The target is a helicase associated domain-containing protein from Streptomycetaceae, possibly just one domain of it. The site is a mostly helical surface, bordered by strands and loops, that mixes nonpolar side chains with glutamates.

Target sequence: MQPLQAPSPTPAAGRAAKGPSKASQAFQRGLAALTQYIAREGHHRVPRSHTEQITVEGEVTPVRLGVFMSNTKQRRDKLGDPQRAALRELGIEWA

Starting binder, a 124-residue nanobody: QVQLVESGGGLVQAGGSLTLSCVASGRTVRFPAMGWFRQAPGKEREFVAAISRIGGSTNYADSVKGRFTISRDDAKNTVYLQMNSLKPEETAVYYCAASVFFDYTPNESYYQYWGQGTQVTVSS

Folding the sequences together gives this model.
Amino acid sequence: MQPLQAPSPTPAAGRAAKGPSKASQAFQRGLAALTQYIAREGHHRVPRSHTEQITVEGEVTPVRLGVFMSNTKQRRDKLGDPQRAALRELGIEWA
Amino acid sequence: QVQLVESGGGLVQAGGSLTLSCVASGRTVRFPAMGWFRQAPGKEREFVAAISRIGGSTNYADSVKGRFTISRDDAKNTVYLQMNSLKPEETAVYYCAASVFFDYTPNESYYQYWGQGTQVTVSS
């Protein structure tokens, strides 16, 4: 199972071939922010108002992680298998 | 605190083999990607190999394809680099790195966590 548009095994550069929708990119940034939050905090209890700063190609990029978690949980029945697997790998049990 | 600790470096003759290990410890997060970079004296740090947790996909620098193999053991939170047919120009400090991005790249700016490095010396 792949996260939403996981890196293709074909590209030599290892960059995800995500000629992807803005929604797909937003989901991937949400996952990165969540990973970083858990690495720092040791849990995934994210306050609704929390914004997490991630670095994308050297630029600090804000992610509204609390909103991401709430919206994703609310719409969990619409998640694809790759999205569910990524969340479960991070310990998100409702996924 | 997340720590990456490399081991397995040392001195080896050209044509020889080494296995590097990197253990991720501290707060328990299973990073989407882990990989290896290396830095020879007087040169910029360069990408060697990376492995994704999801899908198990791998990526290698062209210079090591066919000779190096990256693998992982999720139960031990460890990534390995098997290096075969080593060449003197592969003498470098090898760094383990981890990325929070599921769509990682070989660009080092995508990696947020770094080990202290382990020296590999390949003699003629």

Numbering runs sequentially along each chain, with no antibody scheme. Every structure and binding effect here is computed, and none is measured in a laboratory. Each round edits the working design, the best so far.

## Round 1: position 54

Following the edit of isoleucine 54 to leucine, in binder loop CDR2, the complex is predicted to be more stable. Isoleucine rests on the target's Ala86 and Glu89. Leucine keeps both and reaches Ala85, while the pose shifts and the binder's Arg27 meets target Gly42. Leucine branches farther from the backbone, which may suit this shallow surface. Leu54 joins the working design.

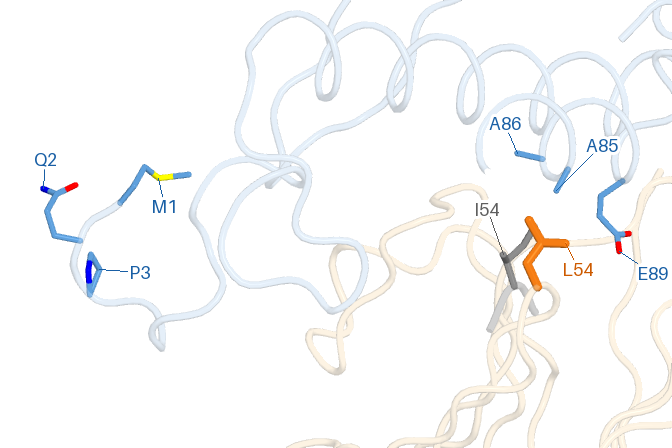
Isoleucine 54 to leucine near target Ala85, Ala86 and Glu89, with the old side chain gray, the new one orange and target residues blue. Only one of the repeated predictions is pictured each time, with dashes for its possible hydrogen bonds; some don't hold up in repeat predictions, and the text doesn't count them.

## Round 2: position 100

Modelling valine 100 to threonine, in CDR3, suggests much poorer binding. Valine sits against the target's Ala32, Thr35 and Gln36, whereas the variant cannot be placed reliably. Threonine is similar in shape, so burying its hydroxyl is the likely cost. Val100 stays.

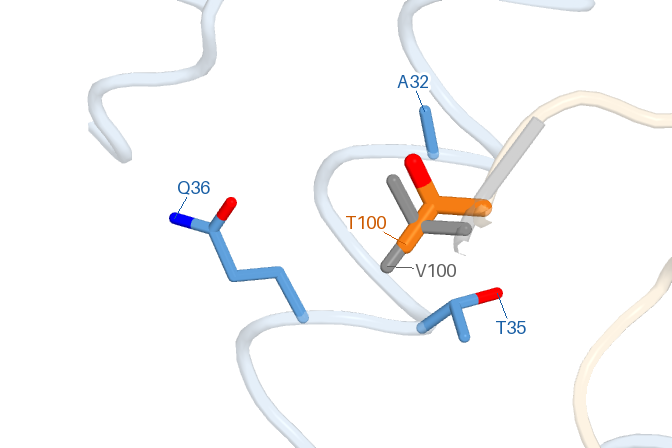
Valine 100 to threonine, with target Ala32, Thr35 and Gln36.

## Round 3: position 103

Computationally, the binder with aspartate 103 changed to glutamate binds comparably to the working design. In a shifted pose, this CDR3 residue leaves the target's Pro11 and only grazes Gln28. The same charge on a longer arm seems to add little, so Asp103 remains.

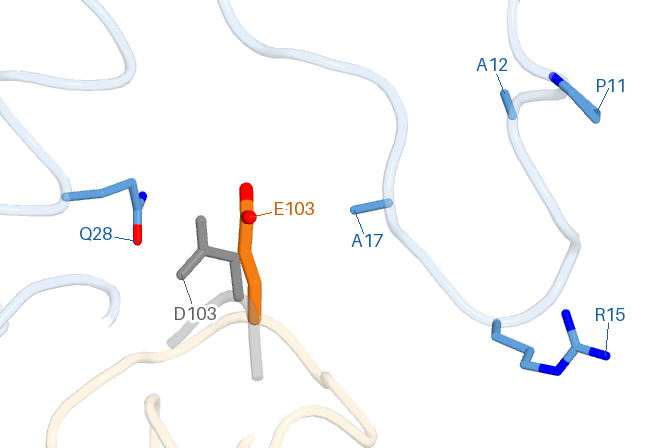
Aspartate 103 to glutamate, with target residues including Pro11 and Gln28.

## Round 4: position 29

Should valine 29 become serine, in CDR1, the target is expected to be held more weakly. Valine lies against the target's Ile38 and Ala39. Serine finds no lasting contact, and the binder's Thr28 takes over that patch as the pose moves. A small polar side chain probably covers this nonpolar spot poorly. Val29 is retained.

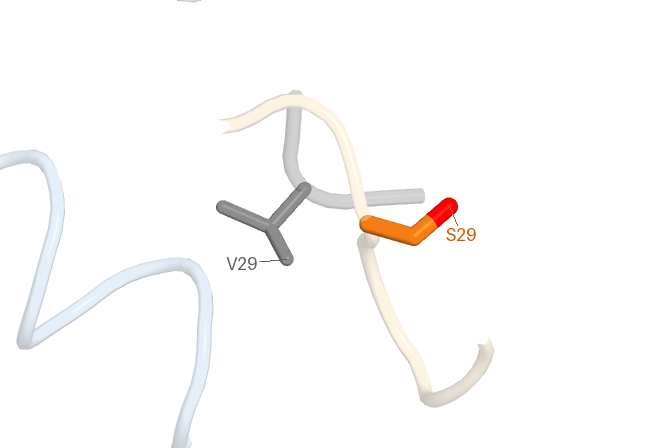
Valine 29 to serine, with the old binder laid onto the new pose and no target residue close enough to draw.

## Round 5: position 102

With phenylalanine 102 changed to leucine, in CDR3, the modelled interaction is severely undermined. The ring spans the target's Leu31, Ala86 and Leu90, but leucine reaches only Leu31. The binder shifts, bringing its Phe31 onto target Thr35 and its Leu54 off Glu89. Being hydrophobic is apparently not enough without the ring's breadth. Phe102 stays.

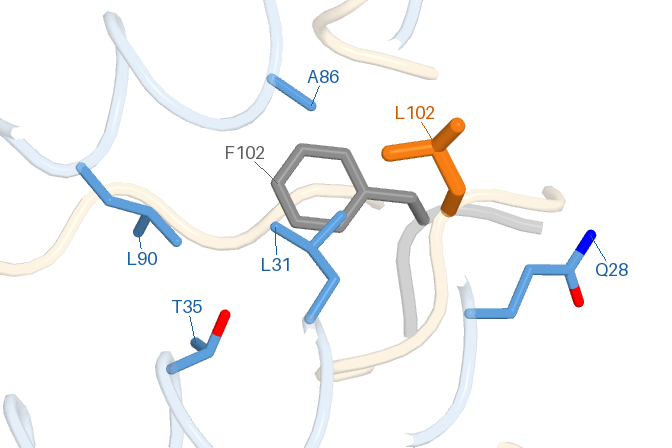
Phenylalanine 102 to leucine, with target residues including Leu31, Ala86 and Leu90.

## Round 6: position 30

Changing arginine 30 to serine, in CDR1, is expected to weaken the complex greatly. Arginine forms a salt bridge with the target's Glu89 and hydrogen-bonds to its backbone. Serine lacks both the charge and the reach, which may explain why no dependable pose emerges. Arg30 is kept.

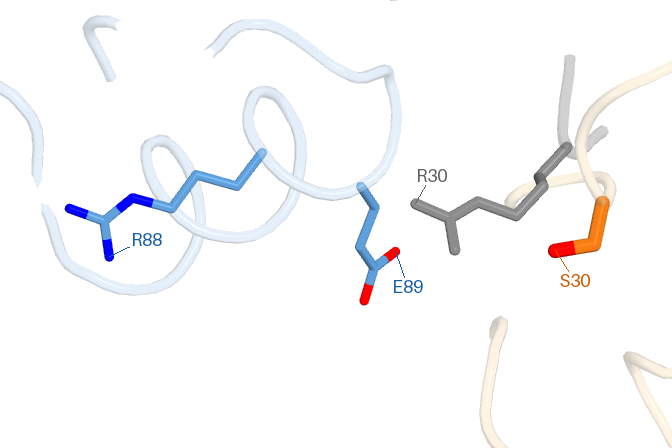
Arginine 30 to serine, with target Arg88 and Glu89.

## Round 7: position 102

Following the edit of phenylalanine 102 to lysine, the predicted complex is far less stable. The ring's contacts with target Leu31, Ala86 and Leu90 give way to an uncertain placement. A flexible, charged side chain is presumably a poor match for this hydrophobic patch. Phe102 remains.

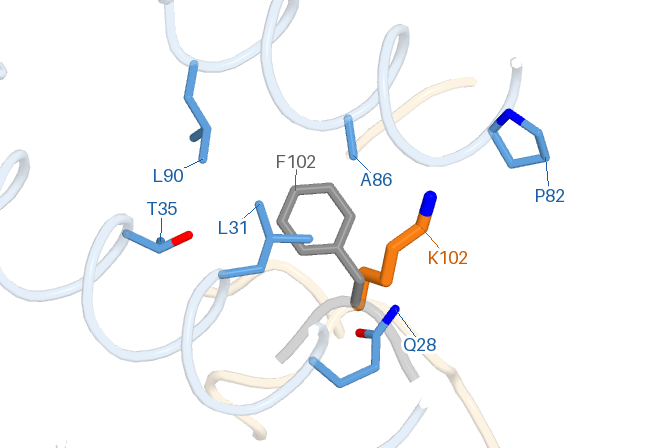
Phenylalanine 102 to lysine, with target residues including Leu31, Ala86 and Leu90.

## Round 8: position 100

Modelling valine 100 to tyrosine points to much poorer binding. Tyrosine keeps the target's Ala32, Thr35 and Gln36 and adds Ala39, but the pose changes. The binder's Phe101 and Ser109 gain contacts, while its Val2, Arg27 and Val29 lose target Ala39, Gly42 and Ile38, respectively. Taken with threonine, this suggests a position that needs to be both compact and nonpolar. Val100 stays.

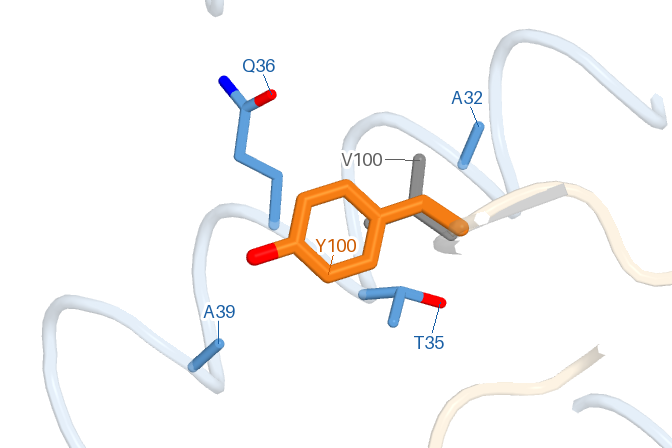
Valine 100 to tyrosine, with target Ala32, Thr35, Gln36 and Ala39.

## Round 9: position 27

Computationally, the binder with arginine 27 changed to methionine, in CDR1, binds less favorably than the working design. Arginine lies along the target's Glu41 and Gly42, whereas methionine settles on Ala39. As the pose shifts, binder Val29 loses target Ala39 and binder Leu54 loses Glu89. A positive, hydrogen-bonding tip plausibly suits this acidic edge better. Arg27 is retained.

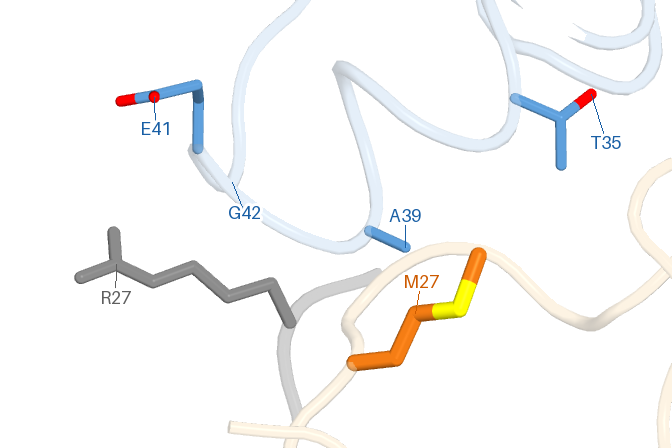
Arginine 27 to methionine, with target Thr35, Ala39, Glu41 and Gly42.

## Round 10: position 107

Should asparagine 107 become lysine, in CDR3, the target is predicted to be held more tightly. Asparagine touches the target's Pro7, while lysine has no consistent partner in the shifted pose. The contacts do not explain the gain. Lys107 is carried forward.

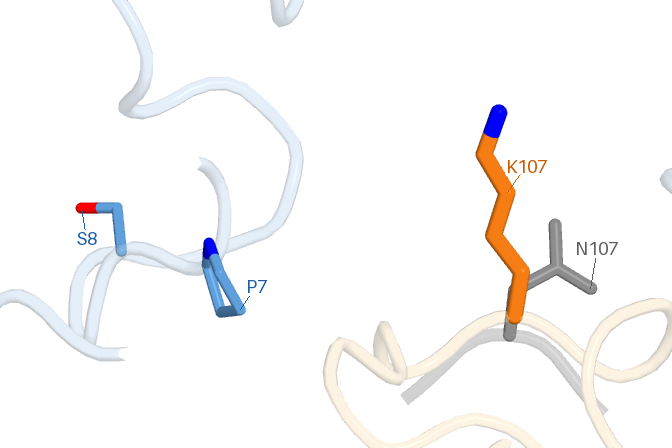
Asparagine 107 to lysine, with target Pro7 and Ser8.

## Round 11: position 29

With valine 29 changed to proline, the computed interaction is badly undermined. Both residues touch the target's Ile38 and Ala39, so the contacts offer no explanation. Proline restricts the backbone and removes an amide hydrogen, which could strain CDR1. Val29 stays.

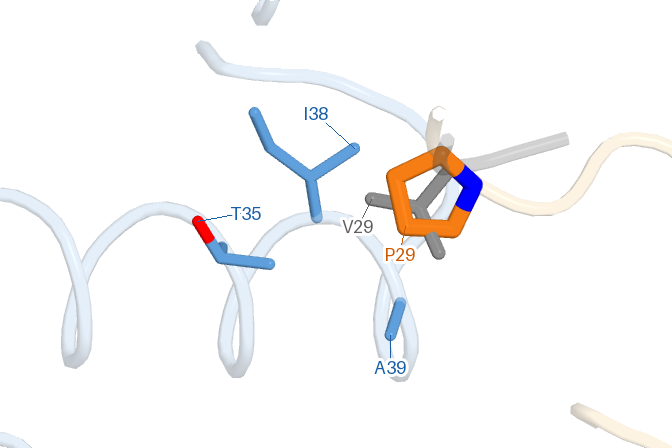
Valine 29 to proline, with target Thr35, Ile38 and Ala39.

## Round 12: positions 29 and 110

Changing valine 29 to isoleucine together with tyrosine 110 to arginine is expected to weaken the complex. Isoleucine keeps the target's Ile38 and Ala39. In CDR3, tyrosine's packing and hydrogen bond with target Glu57 become a salt bridge, and elsewhere binder Arg27 gains a hydrogen bond to the backbone of target Arg40. New polar contacts evidently need not bring a net gain, though the loss cannot be assigned to either edit. Neither is kept.

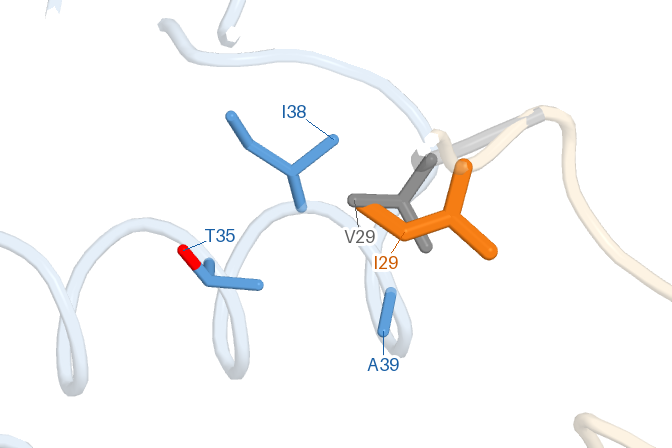
Valine 29 to isoleucine, with target Thr35, Ile38 and Ala39.

## Round 13: position 104

Following the edit of tyrosine 104 to tryptophan, in CDR3, the complex is predicted to be more stable. Neither ring touches the target consistently, but binder Arg27 gains hydrogen bonds to the backbone of target Arg40 and Glu41. The effect may be indirect, perhaps through the larger ring supporting the binder's loops. Trp104 enters the working design.

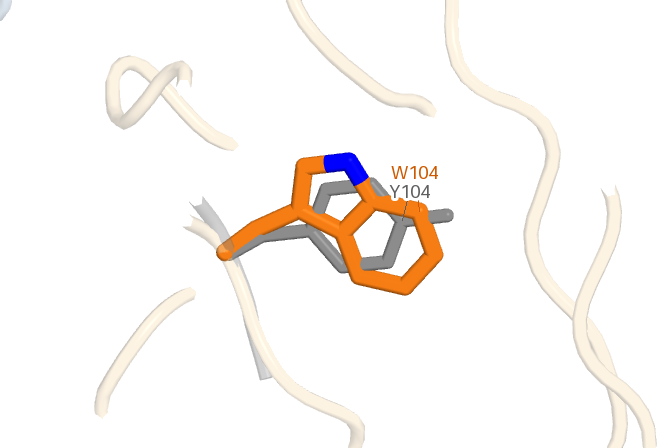
Tyrosine 104 to tryptophan, with no target residue close enough to draw.

## Round 14: position 31

Modelling phenylalanine 31 to tyrosine, in CDR1, suggests far poorer binding. Phenylalanine brushes the target's Thr35, and tyrosine instead brushes Ala39, which binder Val2 leaves as the pose moves. Such light contacts hardly explain the drop, although the added hydroxyl might disturb the loop's own packing. Phe31 remains.

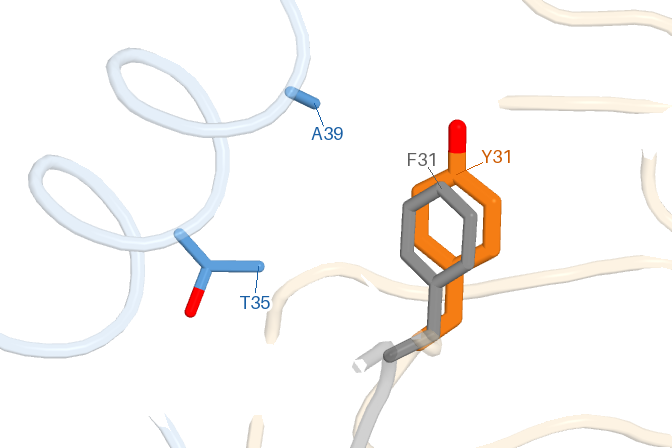
Phenylalanine 31 to tyrosine, with target Thr35 and Ala39.

## Round 15: position 32

Computationally, the binder with proline 32 changed to phenylalanine, in CDR1, binds much less favorably than the working design. Proline rests on the target's Thr35, and phenylalanine extends to Ala39. In the altered pose, binder Phe31 and Ser109 gain contacts, but Val2 loses target Ala39 and Arg27 loses its bonds to the target backbone. A compact, rigid residue probably seats the loop better. Pro32 stays.

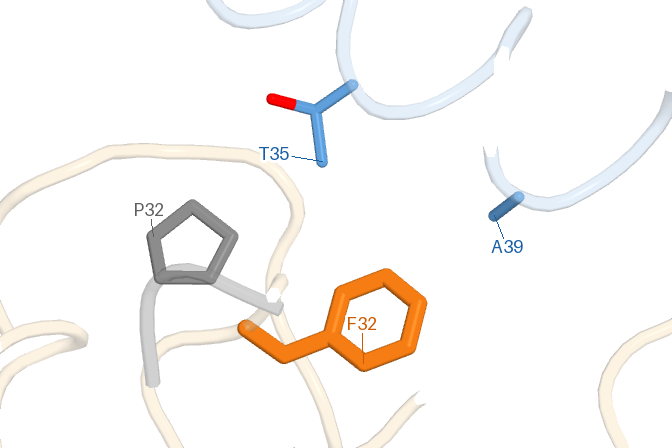
Proline 32 to phenylalanine, with target Thr35 and Ala39.

## Round 16: positions 110 and 113

Should tyrosine 110 become valine and tyrosine 113 become asparagine, both in CDR3, the target is expected to be held far more weakly. Tyr110 hydrogen-bonds to the target's Glu57, and Tyr113 skims Gln36 and Ala39. The variant has no reliable pose. Valine cannot make that side-chain bond, and losing the rings may unsettle the loop, but the edits' effects cannot be separated. Both tyrosines are retained.

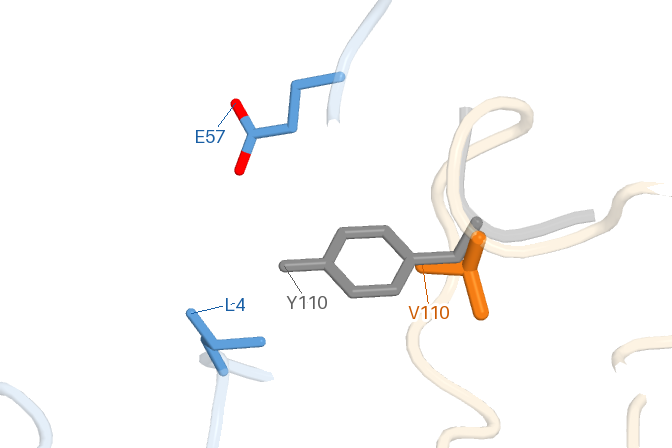
Tyrosine 110 to valine, with the variant laid onto the earlier design's pose near target Leu4 and Glu57.

## Round 17: positions 28 and 57

With threonine 28 changed to tyrosine in CDR1 and serine 57 to arginine in CDR2, the predicted interaction is reinforced. Threonine has no regular partner, whereas tyrosine lies against the target's Ile38 and Leu90 and hydrogen-bonds to the backbone of Glu89. Binder position 57 makes no lasting contact before or after.

The pose shifts, with binder Phe101 gaining target Ile54 and Phe102 gaining Glu89. Binder Val2, Arg27 and Val29 lose their packing against target Ala39, Glu41 and Ile38, respectively. A ring with a polar tip looks well suited to this spot, but neither edit is tested alone, so credit belongs to the pair. Both are kept.

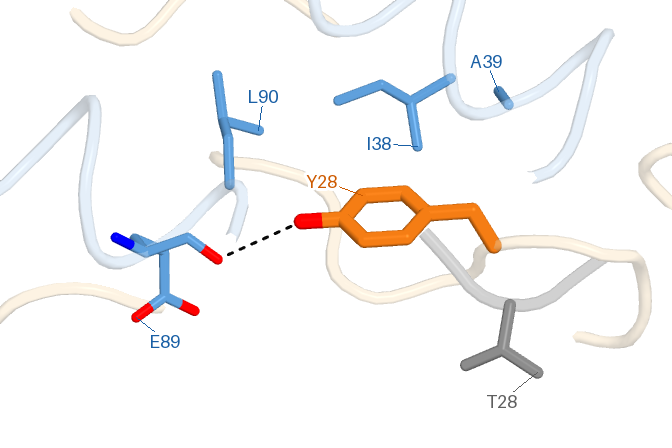
Threonine 28 to tyrosine, with target Ile38, Ala39, Glu89 and Leu90.

## The resulting design

The best design overall carries Tyr28, Leu54, Arg57, Trp104 and Lys107. It is predicted to bind far better than the starting nanobody, with a confidently modelled interface.

Final sequence: QVQLVESGGGLVQAGGSLTLSCVASGRYVRFPAMGWFRQAPGKEREFVAAISRLGGRTNYADSVKGRFTISRDDAKNTVYLQMNSLKPEETAVYYCAASVFFDWTPKESYYQYWGQGTQVTVSS

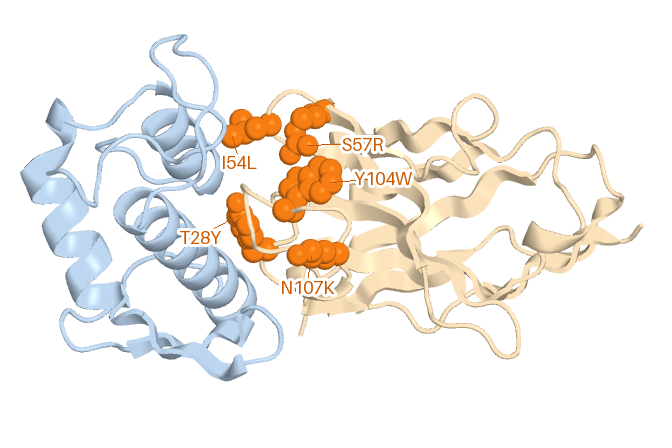
The final complex, with the target pale blue, the binder pale orange and side chains that differ from the start as orange spheres.

## What this target wants

The predictions favor a nonpolar center. They call for a broad aromatic ring at binder position 102 over the target's Leu31, Ala86 and Leu90, a compact valine at 100 against Ala32, Thr35 and Gln36, and proline at 32 on Thr35. Alongside these, binder Phe101 covers target Ala32 and Ile54, and Leu54 rests on Ala85.

At the acidic edges, they favor long, positive side chains: binder Arg30 pairs with target Glu89, as does the unedited Arg53, and Arg27 bonds to the backbone of Glu41. Tyrosine at 28, supported only together with Arg57, joins nonpolar packing to a backbone hydrogen bond. Trp104 and Lys107 are also favored, without lasting target contacts of their own.

The predictions argue against polar or bulky residues at binder position 100, a smaller or charged residue at 102, serine or proline at 29, tyrosine at 31, phenylalanine at 32, and removing the arginines at 27 or 30. Replacing Tyr110 is disfavored only in combination with other edits, so its own role remains uncertain.